User: Here are the two chains. The target is a putative sterol carrier protein from Rhodobacterales, and the binder is a nanobody.
Target: MCIIGAVHGMSNILQNFIEVLDPRVRGVLRGTAKLILEGEGTVMMDADGARLGDGEADVILKASETVFRAIMDGSQNPVMAYMNGKLKLEGSPQRALKVSAILTGK
Starting nanobody: QVQLVESGGGLVQPGGSLRLSCAASGFTFSDYTMNWYRQVPGQGLEWVTSIFSEGYILYADSVKGRFTVSRDNPKSTVSLQMNSLKPEDTGVYYCMADYFYSDFDEHWGQGTQVTVSS

In silico complex, binder last:
């Protein structure tokens, strides 16, 4: 039994995030962003879409799954989430807030 | 026909003040983050400040405490109050509208000259 196959279930949340975010960032996002889901793992994003990975990025967004889903479904304004401390940002704040807005799919 | 038209530039002595204005048309103003940039002689284009539609504001360290940005979404205008001006603030100031939901939708004004000199 391959050890790699044994971790398939751990990435279901991340796989769902990739499915939602891939079309939203494709051709829309400049540079590279990393999305850290607290307690779950990471997703990498750029103009070519979203994928599993944990590499170098110009911008890092960090929050709980609940906060990211609320941003993605439009019930949480990403600028307000940052101001309230629910969303943590690394890199240029201007860039990071733009990336968080792109996640909404608008 | 998207337009951004800056105004309010001029010549002022060190320690003086100017108020720049940028009038926007041809797009949904409240969907855009409004920005001021400047081209300083001998330097590249420098970001000065951003103001989000919700009213959140970011300033470059070099202008904090001296510059104040504001926006009026119903009138589609953004303003930059510049106080305690220094010769280093001399440059062409550009208004830029940046669509909040994409990196590939930016609009730039023609610029307005600010000269701070004795």
């Amino acid at each position: 039994m391959c050890i790699i196959g044994a971790v398939h279930g751990m990435s279901n949340i991340l796989q769902n995030f990739i499915e939602v975010l891939d079309p939203r960032v494709r051709g829309v996002l400049r540079g590279t962003a990393k999305l850290i889901l607290e307690g779950e793992g990471t997703v990498m994003m750029d103009a070519d879409g979203a994928r599993l990975g944990d590499g170098e990025a110009d911008v890092i967004l960090k929050a709980s799954e609940t906060v990211f889903r609320a941003i993605m479904d439009g019930s949480q304004n990403p600028v307000m989430a940052y101001m309230n401390g629910k969303l943590k940002l690394e890199g240029s704040p201007q860039r990071a807030l733009k990336v968080s807005a792109i996640l909404t799919g608008k | 026909q998207v337009q951004l038209v800056e105004s309010g530039g001029g010549l002022v002595q060190p320690g003086g003040s100017l108020r720049l204005s940028c009038a926007a048309s041809g797009f949904t103003f409240s969907d855009y983050t409004m920005n001021w940039y400047r081209q300083v002689p001998g330097q590249g284009l420098e970001w000065v400040t951003s103001i989000f539609s919700e009213g959140y504001i970011l300033y470059a360290d070099s202008v904090k405490g001296r510059f104040t940005v504001s926006r009026d979404n119903p009138k589609s205008t953004v303003s930059l109050q510049m106080n305690s001006l220094k010769p280093e603030d001399t440059g062409v100031y550009y208004c830029m509208a940046d669509y909040f939901y994409s990196d590939f939708d930016e609009h730039w004004g023609q610029g307005t000259q600010v000269t701070v000199s004795s």
Where does the nanobody sit?

Model: Everything here, structures and outcomes alike, comes from computation; nothing has been measured. Residues are numbered sequentially along each chain, not by an antibody scheme. The modelled site on the target combines a greasy surface (Pro78, Val79, Met80, Leu97, Ala101) with a basic patch (Arg30, Arg95, Lys98). The binder's CDR2 places Phe52, Glu54, Tyr56 and Leu58 on the greasy side. In its CDR3, Phe100 rests against target Pro78, Val79 and Ala101, while Asp98, Asp103 and Glu106 face the basic residues.

User: The first step makes two mutations in CDR3, Asp103Pro + Phe104Tyr. What do they do?

Model: The double mutant is expected to be a stronger binder than the start, and it becomes the parent. Asp103 had salt bridges with target Arg95 and Lys98 and hydrogen bonds with Val28 and Arg30. Pro103 keeps only a contact and a backbone hydrogen bond with Lys98. Phe104 lay against Gly27, Val28, Leu29 and Arg30; Tyr104 touches Val28, Arg30 and Ile102. The contacts don't explain why giving up those charge pairs should help, and the two mutations can't be separated here.

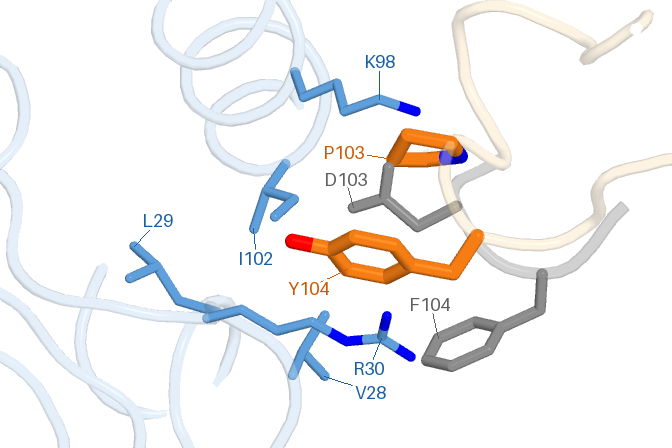
Asp103Pro + Phe104Tyr, with the old side chains in gray, the new ones in orange and target residues Val28, Leu29, Arg30, Lys98 and Ile102 in blue. Dashes in these pictures mark polar contacts in a single prediction; the text goes by what most predictions agree on, which may be fewer bonds.

User: Next is Ser50Gln in CDR2, a longer polar side chain. How does it compare with the parent?

Model: It ranks level with the parent, which stays. Ser50 only grazes target Gln94, whereas Gln50 lies against it. Meanwhile Pro103 loses its contacts with Lys98, and Tyr104 loses Ile102. The gain at position 50 may simply be too small to matter.

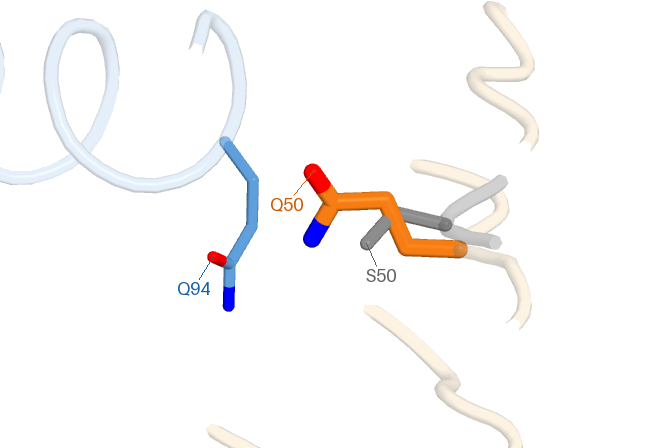
Ser50Gln beside target Gln94.

User: What about Asp98Pro + Tyr101Leu, both in CDR3?

Model: This pair ranks far lower, so the parent stays. In the parent, Asp98 forms a salt bridge with target Lys98, and Tyr101 rests against Thr104 and Lys106. The mutant can't be placed on the target reliably, so there are no new contacts to compare. A likely factor is the loss of a negative charge facing a lysine, though the loss of the Tyr101 ring could matter as much.

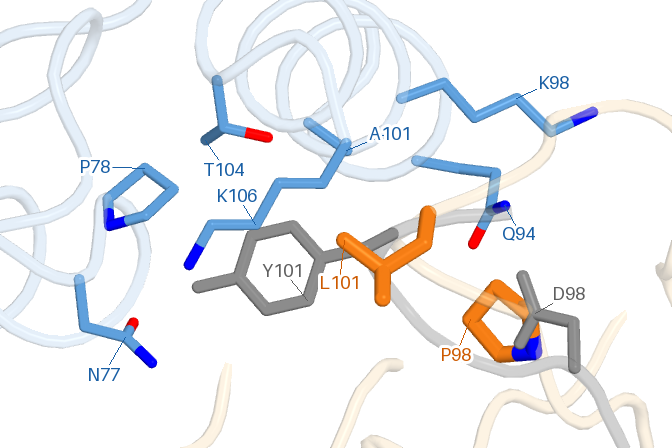
Asp98Pro + Tyr101Leu, with target residues Asn77, Pro78, Gln94, Lys98, Ala101, Thr104 and Lys106.

User: Now Tyr101Phe + Tyr104Asp. One removes a hydroxyl, the other swaps a ring for an acid.

Model: The predicted effect is strongly negative, and the parent is unchanged. Phe101 keeps Thr104 and Lys106 and adds Pro78. Asp104, however, holds no steady contact with the target, where Tyr104 had touched Val28, Arg30 and Ile102. Pro103 also loses Lys98, and Glu106 loses its salt bridge with that lysine. The short acidic chain probably can't replace the ring's broad surface, but the step doesn't isolate either mutation.

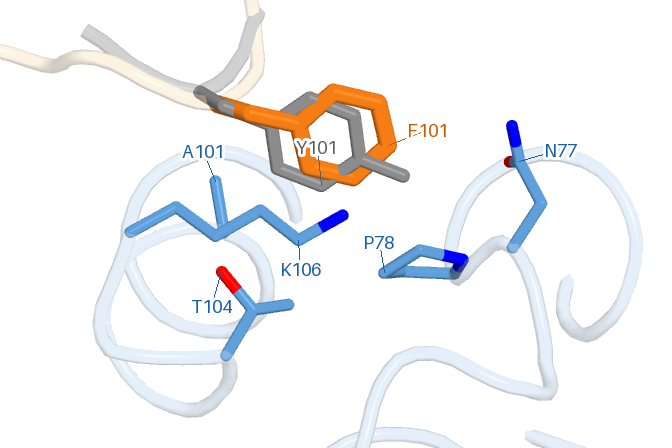
Tyr101Phe from this step, with target residues Asn77, Pro78, Ala101, Thr104 and Lys106.

User: And Glu54Leu in CDR2 combined with Tyr104Glu in CDR3?

Model: It scores far below the parent, which carries on. Glu54 had hydrogen-bonded to target Asn77 and touched Val79 and Met80; Leu54 merely brushes Asn77. Glu104, like Asp104 before it, finds no steady contact. Leucine can't make the side-chain hydrogen bond that glutamate can, which may contribute, but the blame can't be divided between the two.

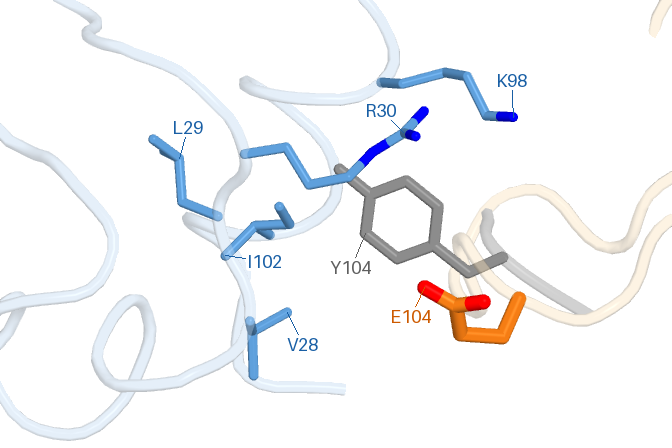
Tyr104Glu from this step, with target residues Val28, Leu29, Arg30, Lys98 and Ile102.

User: Phe100Asn is a single mutation in the middle of CDR3. What happens?

Model: It is expected to be a much weaker binder, and the parent stays. Phe100 sits against target Pro78, Val79, Leu97 and Ala101, a largely greasy surface. With Asn100 the model finds no dependable placement. Since this is the only mutation, the loss belongs to it: a small polar side chain is probably a poor substitute for an aromatic one here.

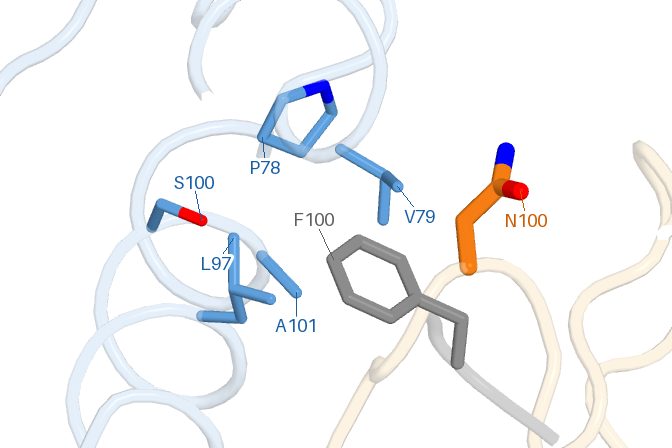
Phe100Asn, with target residues Pro78, Val79, Leu97, Ser100 and Ala101.

User: Tyr56Ser + Tyr104Leu replaces one tyrosine in CDR2 and one in CDR3. Where does it land?

Model: Lower than the parent, plainly though not drastically, so nothing is carried forward. Tyr56 had rested against target Val79, Tyr82 and Met83; Ser56 makes only glancing contact there. Leu104 just grazes Arg30. Glu54 also loses its contacts with Asn77, Val79 and Met80. Both replacements are smaller than tyrosine, and the lost surface probably counts, in a share this pair can't assign.

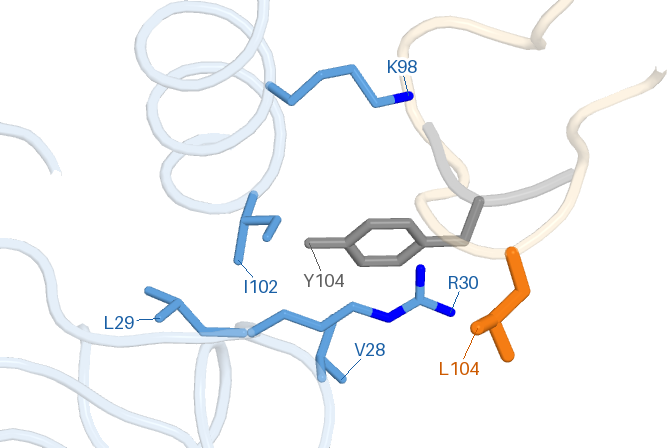
Tyr104Leu from this step, with target residues Val28, Leu29, Arg30, Lys98 and Ile102.

User: Methionine is greasy and flexible. How does Phe52Met + Tyr101Met do?

Model: It ranks far below the parent, which remains. Phe52 in CDR2 touches target Val79 and Leu97, and Tyr101 in CDR3 touches Thr104 and Lys106. With both changed to methionine, the complex has no trustworthy placement. Greasiness alone may not replace these aromatic rings, but which one matters more is unresolved.

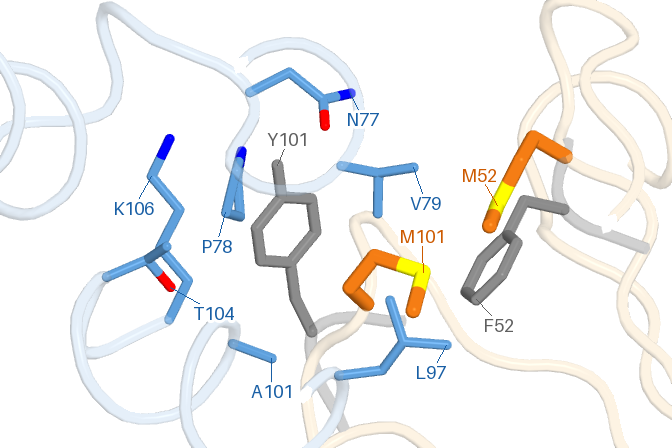
Phe52Met + Tyr101Met, with target residues Asn77, Pro78, Val79, Leu97, Ala101, Thr104 and Lys106.

User: Tyr101Gln + Pro103Trp puts a big ring at 103 and a polar chain at 101. The result?

Model: A much weaker binder is expected, and the parent holds. Trp103 gains broad contact with target Leu29, Arg30, Arg95, Lys98, Val99 and Ile102. But the whole pose shifts: Phe52 loses Leu97, Glu54 loses Asn77 and Val79, and Gln101 only skims Ala101 and Thr104. The bulk of tryptophan may force that shift, so local gains come with losses elsewhere.

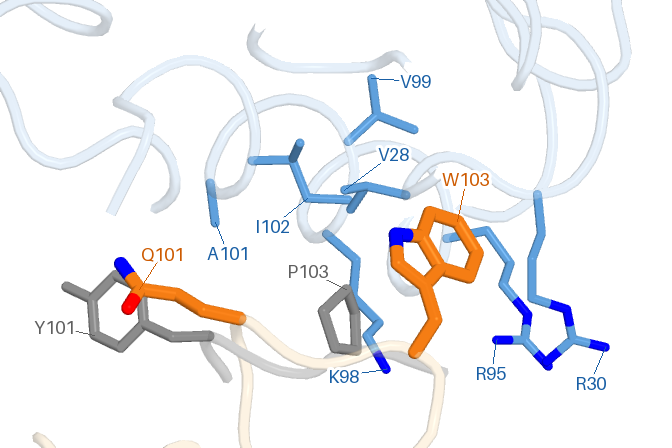
Tyr101Gln + Pro103Trp, with target residues Val28, Arg30, Arg95, Lys98, Val99, Ala101 and Ile102.

User: Phe52Tyr adds just a hydroxyl in CDR2. Does that register?

Model: Yes, the predicted effect is positive, and this mutant becomes the parent. Tyr52 keeps target Val79 but gives up Leu97. Elsewhere, Tyr99 and Phe100 gain backbone hydrogen bonds to Lys98, and Tyr56 exchanges Tyr82 for Met80, while Glu54 loses Val79 and Met80. No contact is listed for the new hydroxyl itself, so the reason for the gain remains open.

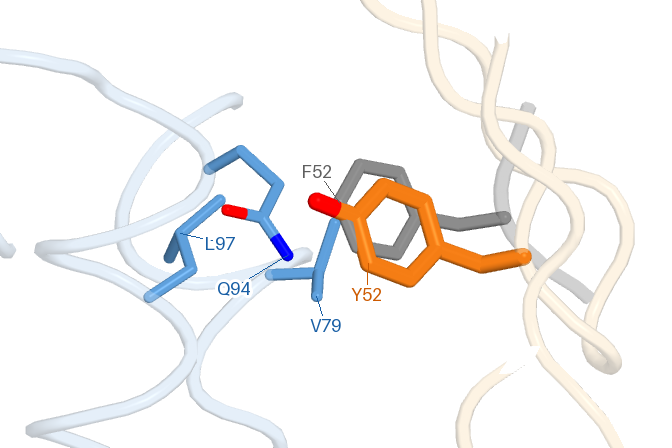
Phe52Tyr, with target residues Val79, Gln94 and Leu97.

User: From that new parent, what does Tyr52His + Tyr101Arg do?

Model: It falls far below the parent, which stays. Tyr52 had touched target Val79, and Tyr101 had touched Ala101, Thr104 and Lys106. The mutant has no reliable placement. Arg101 would bring a positive charge close to Lys106, a plausible source of repulsion, but His52 may share the blame.

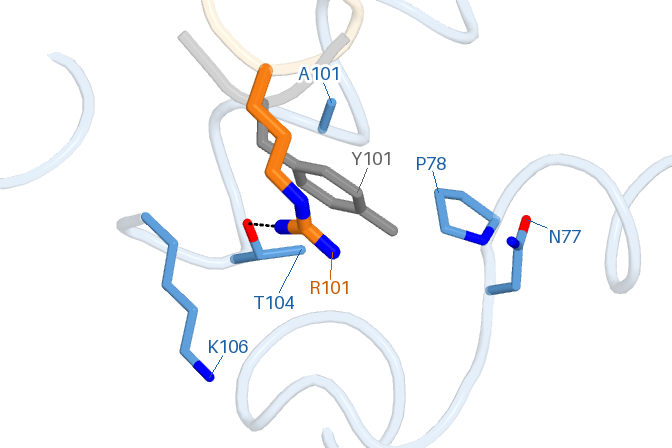
Tyr101Arg from this step, with target residues Asn77, Pro78, Ala101, Thr104 and Lys106.

User: Here Tyr101Phe comes alone. What does the hydroxyl contribute?

Model: Something useful, it seems: the mutant is expected to be a weaker binder, and the parent stays. Phe101 trades target Ala101 for Pro78 and keeps Thr104 and Lys106. In CDR2, Tyr52 gains Leu97 and Glu54 regains Val79 and Met80, while Tyr56 loses Met80. Those exchanges don't account for the drop. Losing a polar hydroxyl is the only chemical change, yet no hydrogen bond is listed for it.

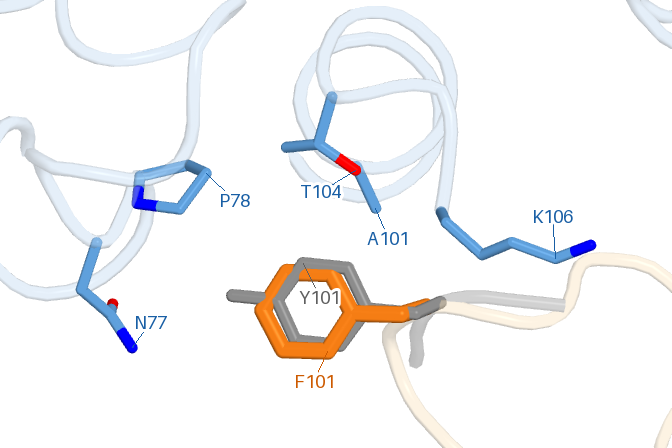
Tyr101Phe on its own, with target residues Asn77, Pro78, Ala101, Thr104 and Lys106.

User: Tyr101Trp + Tyr104Asp enlarges one ring and removes the other. Which way does it go?

Model: Down; it ranks lower, and the parent is kept. Trp101 holds on to target Ala101, Thr104 and Lys106 and adds Pro78. Asp104 again has no steady contact, where Tyr104 had touched Val28 and Arg30 and its side chain had hydrogen-bonded to the backbone of Arg30. The lost ring at 104 is a likely contributor, though Trp101 can't be cleared.

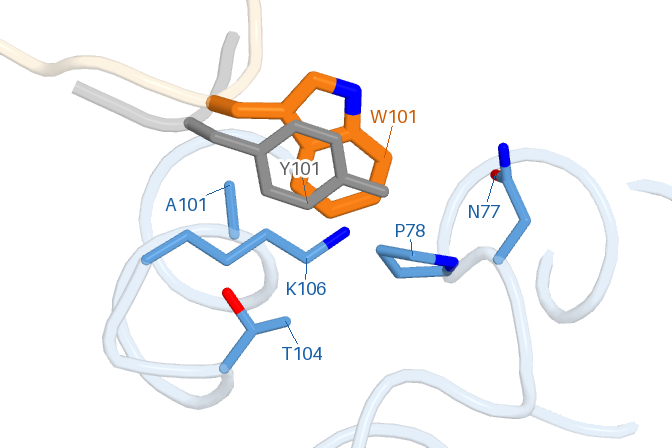
Tyr101Trp from this step, with target residues Asn77, Pro78, Ala101, Thr104 and Lys106.

User: Back in CDR2, what about Ser50Ala + Ile57Val?

Model: No real difference is predicted, so the parent stays. Ser50 only grazed target Gln94 and Ile57 only grazed Met83; Ala50 and Val57 have no steady contact. Side chains that contributed little can probably be trimmed at little cost.

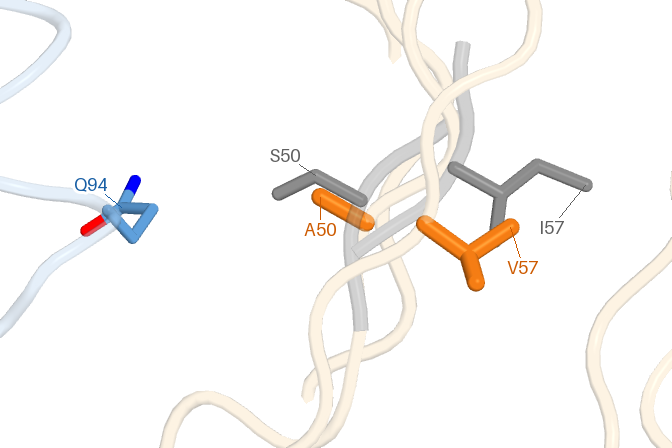
Ser50Ala + Ile57Val, with target residue Gln94.

User: And Ser50Leu, which puts a greasy chain there?

Model: It scores on a par with the parent, which is retained. Leu50 lies against target Gln94, more fully than Ser50 did. Around it, Tyr56 trades Met80 for Tyr82, and Leu58 trades Tyr82 for Pro93. Extra contact with a polar glutamine seems to bring a greasy side chain little benefit.

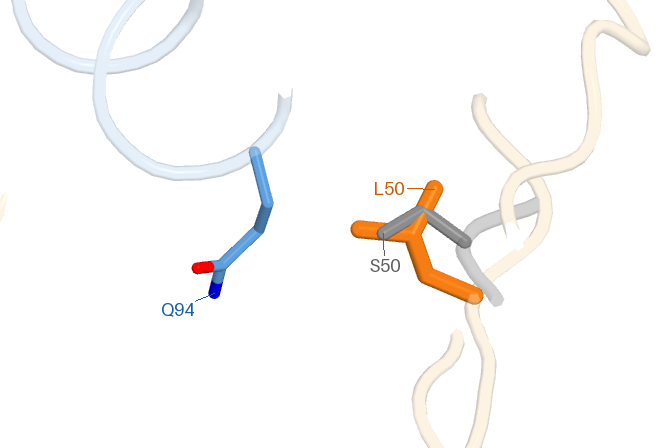
Ser50Leu beside target Gln94.

User: Tyr99Asn + Tyr104Phe changes two CDR3 tyrosines. What is predicted?

Model: A stronger binder, and it becomes the parent. Residue 99 keeps its backbone hydrogen bond to target Lys98, which doesn't depend on the side chain. Phe104 keeps Val28 but loses Arg30, including the hydrogen bond to its backbone. Pro103 gains Ile102. These contacts don't clearly explain the improvement, and neither mutation can claim it alone.

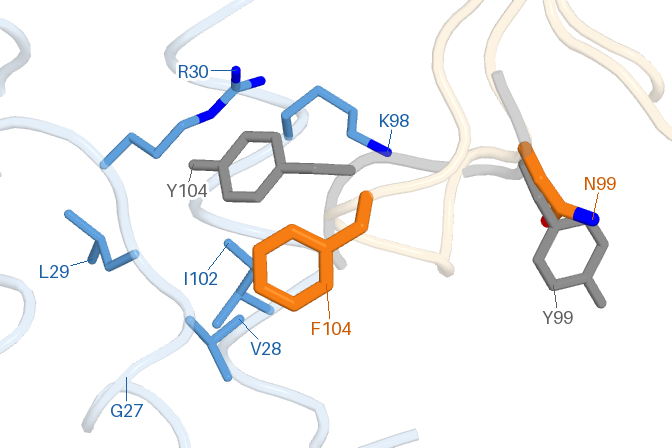
Tyr99Asn + Tyr104Phe, with target residues Gly27, Val28, Leu29, Arg30, Lys98 and Ile102.

User: How does Phe100Tyr + Glu106Thr fare against this parent?

Model: It ranks far lower, and the parent stays. Phe100 had rested against target Pro78, Val79, Leu97 and Ala101, and Glu106 had formed a salt bridge with Arg30. The mutant can't be placed with confidence. Threonine has no charge to offer Arg30, and a hydroxyl at position 100 may suit the greasy surface poorly; the step doesn't say which matters more.

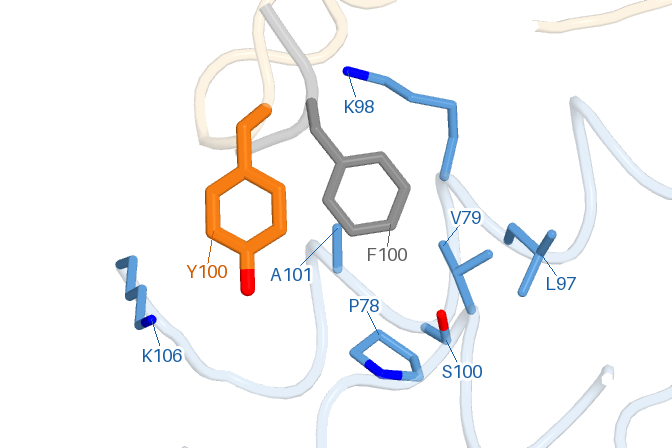
Phe100Tyr from this step, with target residues Pro78, Val79, Leu97, Lys98, Ser100, Ala101 and Lys106.

User: Pro103Asp restores the starting residue at 103. Does the parent tolerate it?

Model: No, it is expected to be a far weaker binder, and the parent stands. Asp103 recovers salt bridges with target Arg95 and Lys98 and hydrogen bonds with Arg30, but gives up Val28 and Ile102, and Phe100 loses its backbone hydrogen bond to Lys98. On contacts alone, Asp103 looks well matched to the basic patch, so they don't explain the drop. As a single mutation, though, it ties the preference for proline to this position.

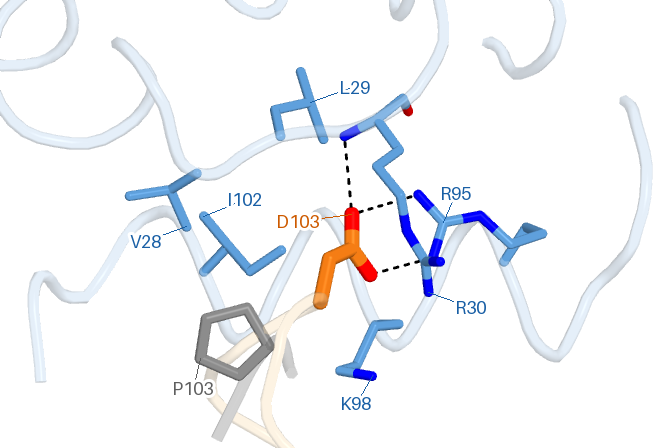
Pro103Asp, with target residues Val28, Leu29, Arg30, Arg95, Lys98 and Ile102.

User: So which design ends up best, and how far has it come?

Model: The parent from Tyr99Asn + Tyr104Phe is the overall best, and it ranks far above the start. It differs from the start by Phe52Tyr, Tyr99Asn and Asp103Pro; position 104 has returned to phenylalanine.
Final nanobody: QVQLVESGGGLVQPGGSLRLSCAASGFTFSDYTMNWYRQVPGQGLEWVTSIYSEGYILYADSVKGRFTVSRDNPKSTVSLQMNSLKPEDTGVYYCMADNFYSPFDEHWGQGTQVTVSS

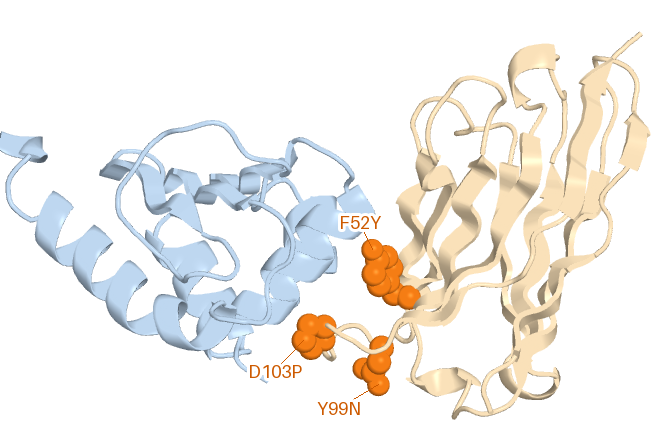
The whole final complex, with the target in pale blue, the binder in pale orange and the side chains that differ from the start as orange spheres.

User: What does this target want from a binder?

Model: The predictions favor an aromatic core in CDR3. Phe100 belongs against target Pro78, Val79, Leu97 and Ala101; asparagine there is heavily penalized, and tyrosine fails in a pair. Keep Tyr101 near Ala101, Thr104 and Lys106: even phenylalanine alone ranks lower, and every other replacement tried there sits in a losing pair. Position 104 appears to need a ring by Val28, since both phenylalanine and tyrosine occur in improved designs, while aspartate, glutamate and leucine appear only in losing pairs.

At 103, proline is favored over aspartate, despite the basic surroundings; tryptophan fails in a pair. In CDR2, Tyr52 beats phenylalanine near Val79, while Tyr56 and Glu54 look worth keeping, on evidence from pairs only. The same caution applies to the acids Asp98, facing Lys98, and Glu106, facing Arg30. Asn99 is acceptable alongside Phe104, but its own share is unknown. Position 50 is tolerant and offers little to gain.

Above all, avoid judging a mutation by how much it touches. Trp103 and Asp103 both gain contacts with the basic patch, yet the designs carrying them rank far lower.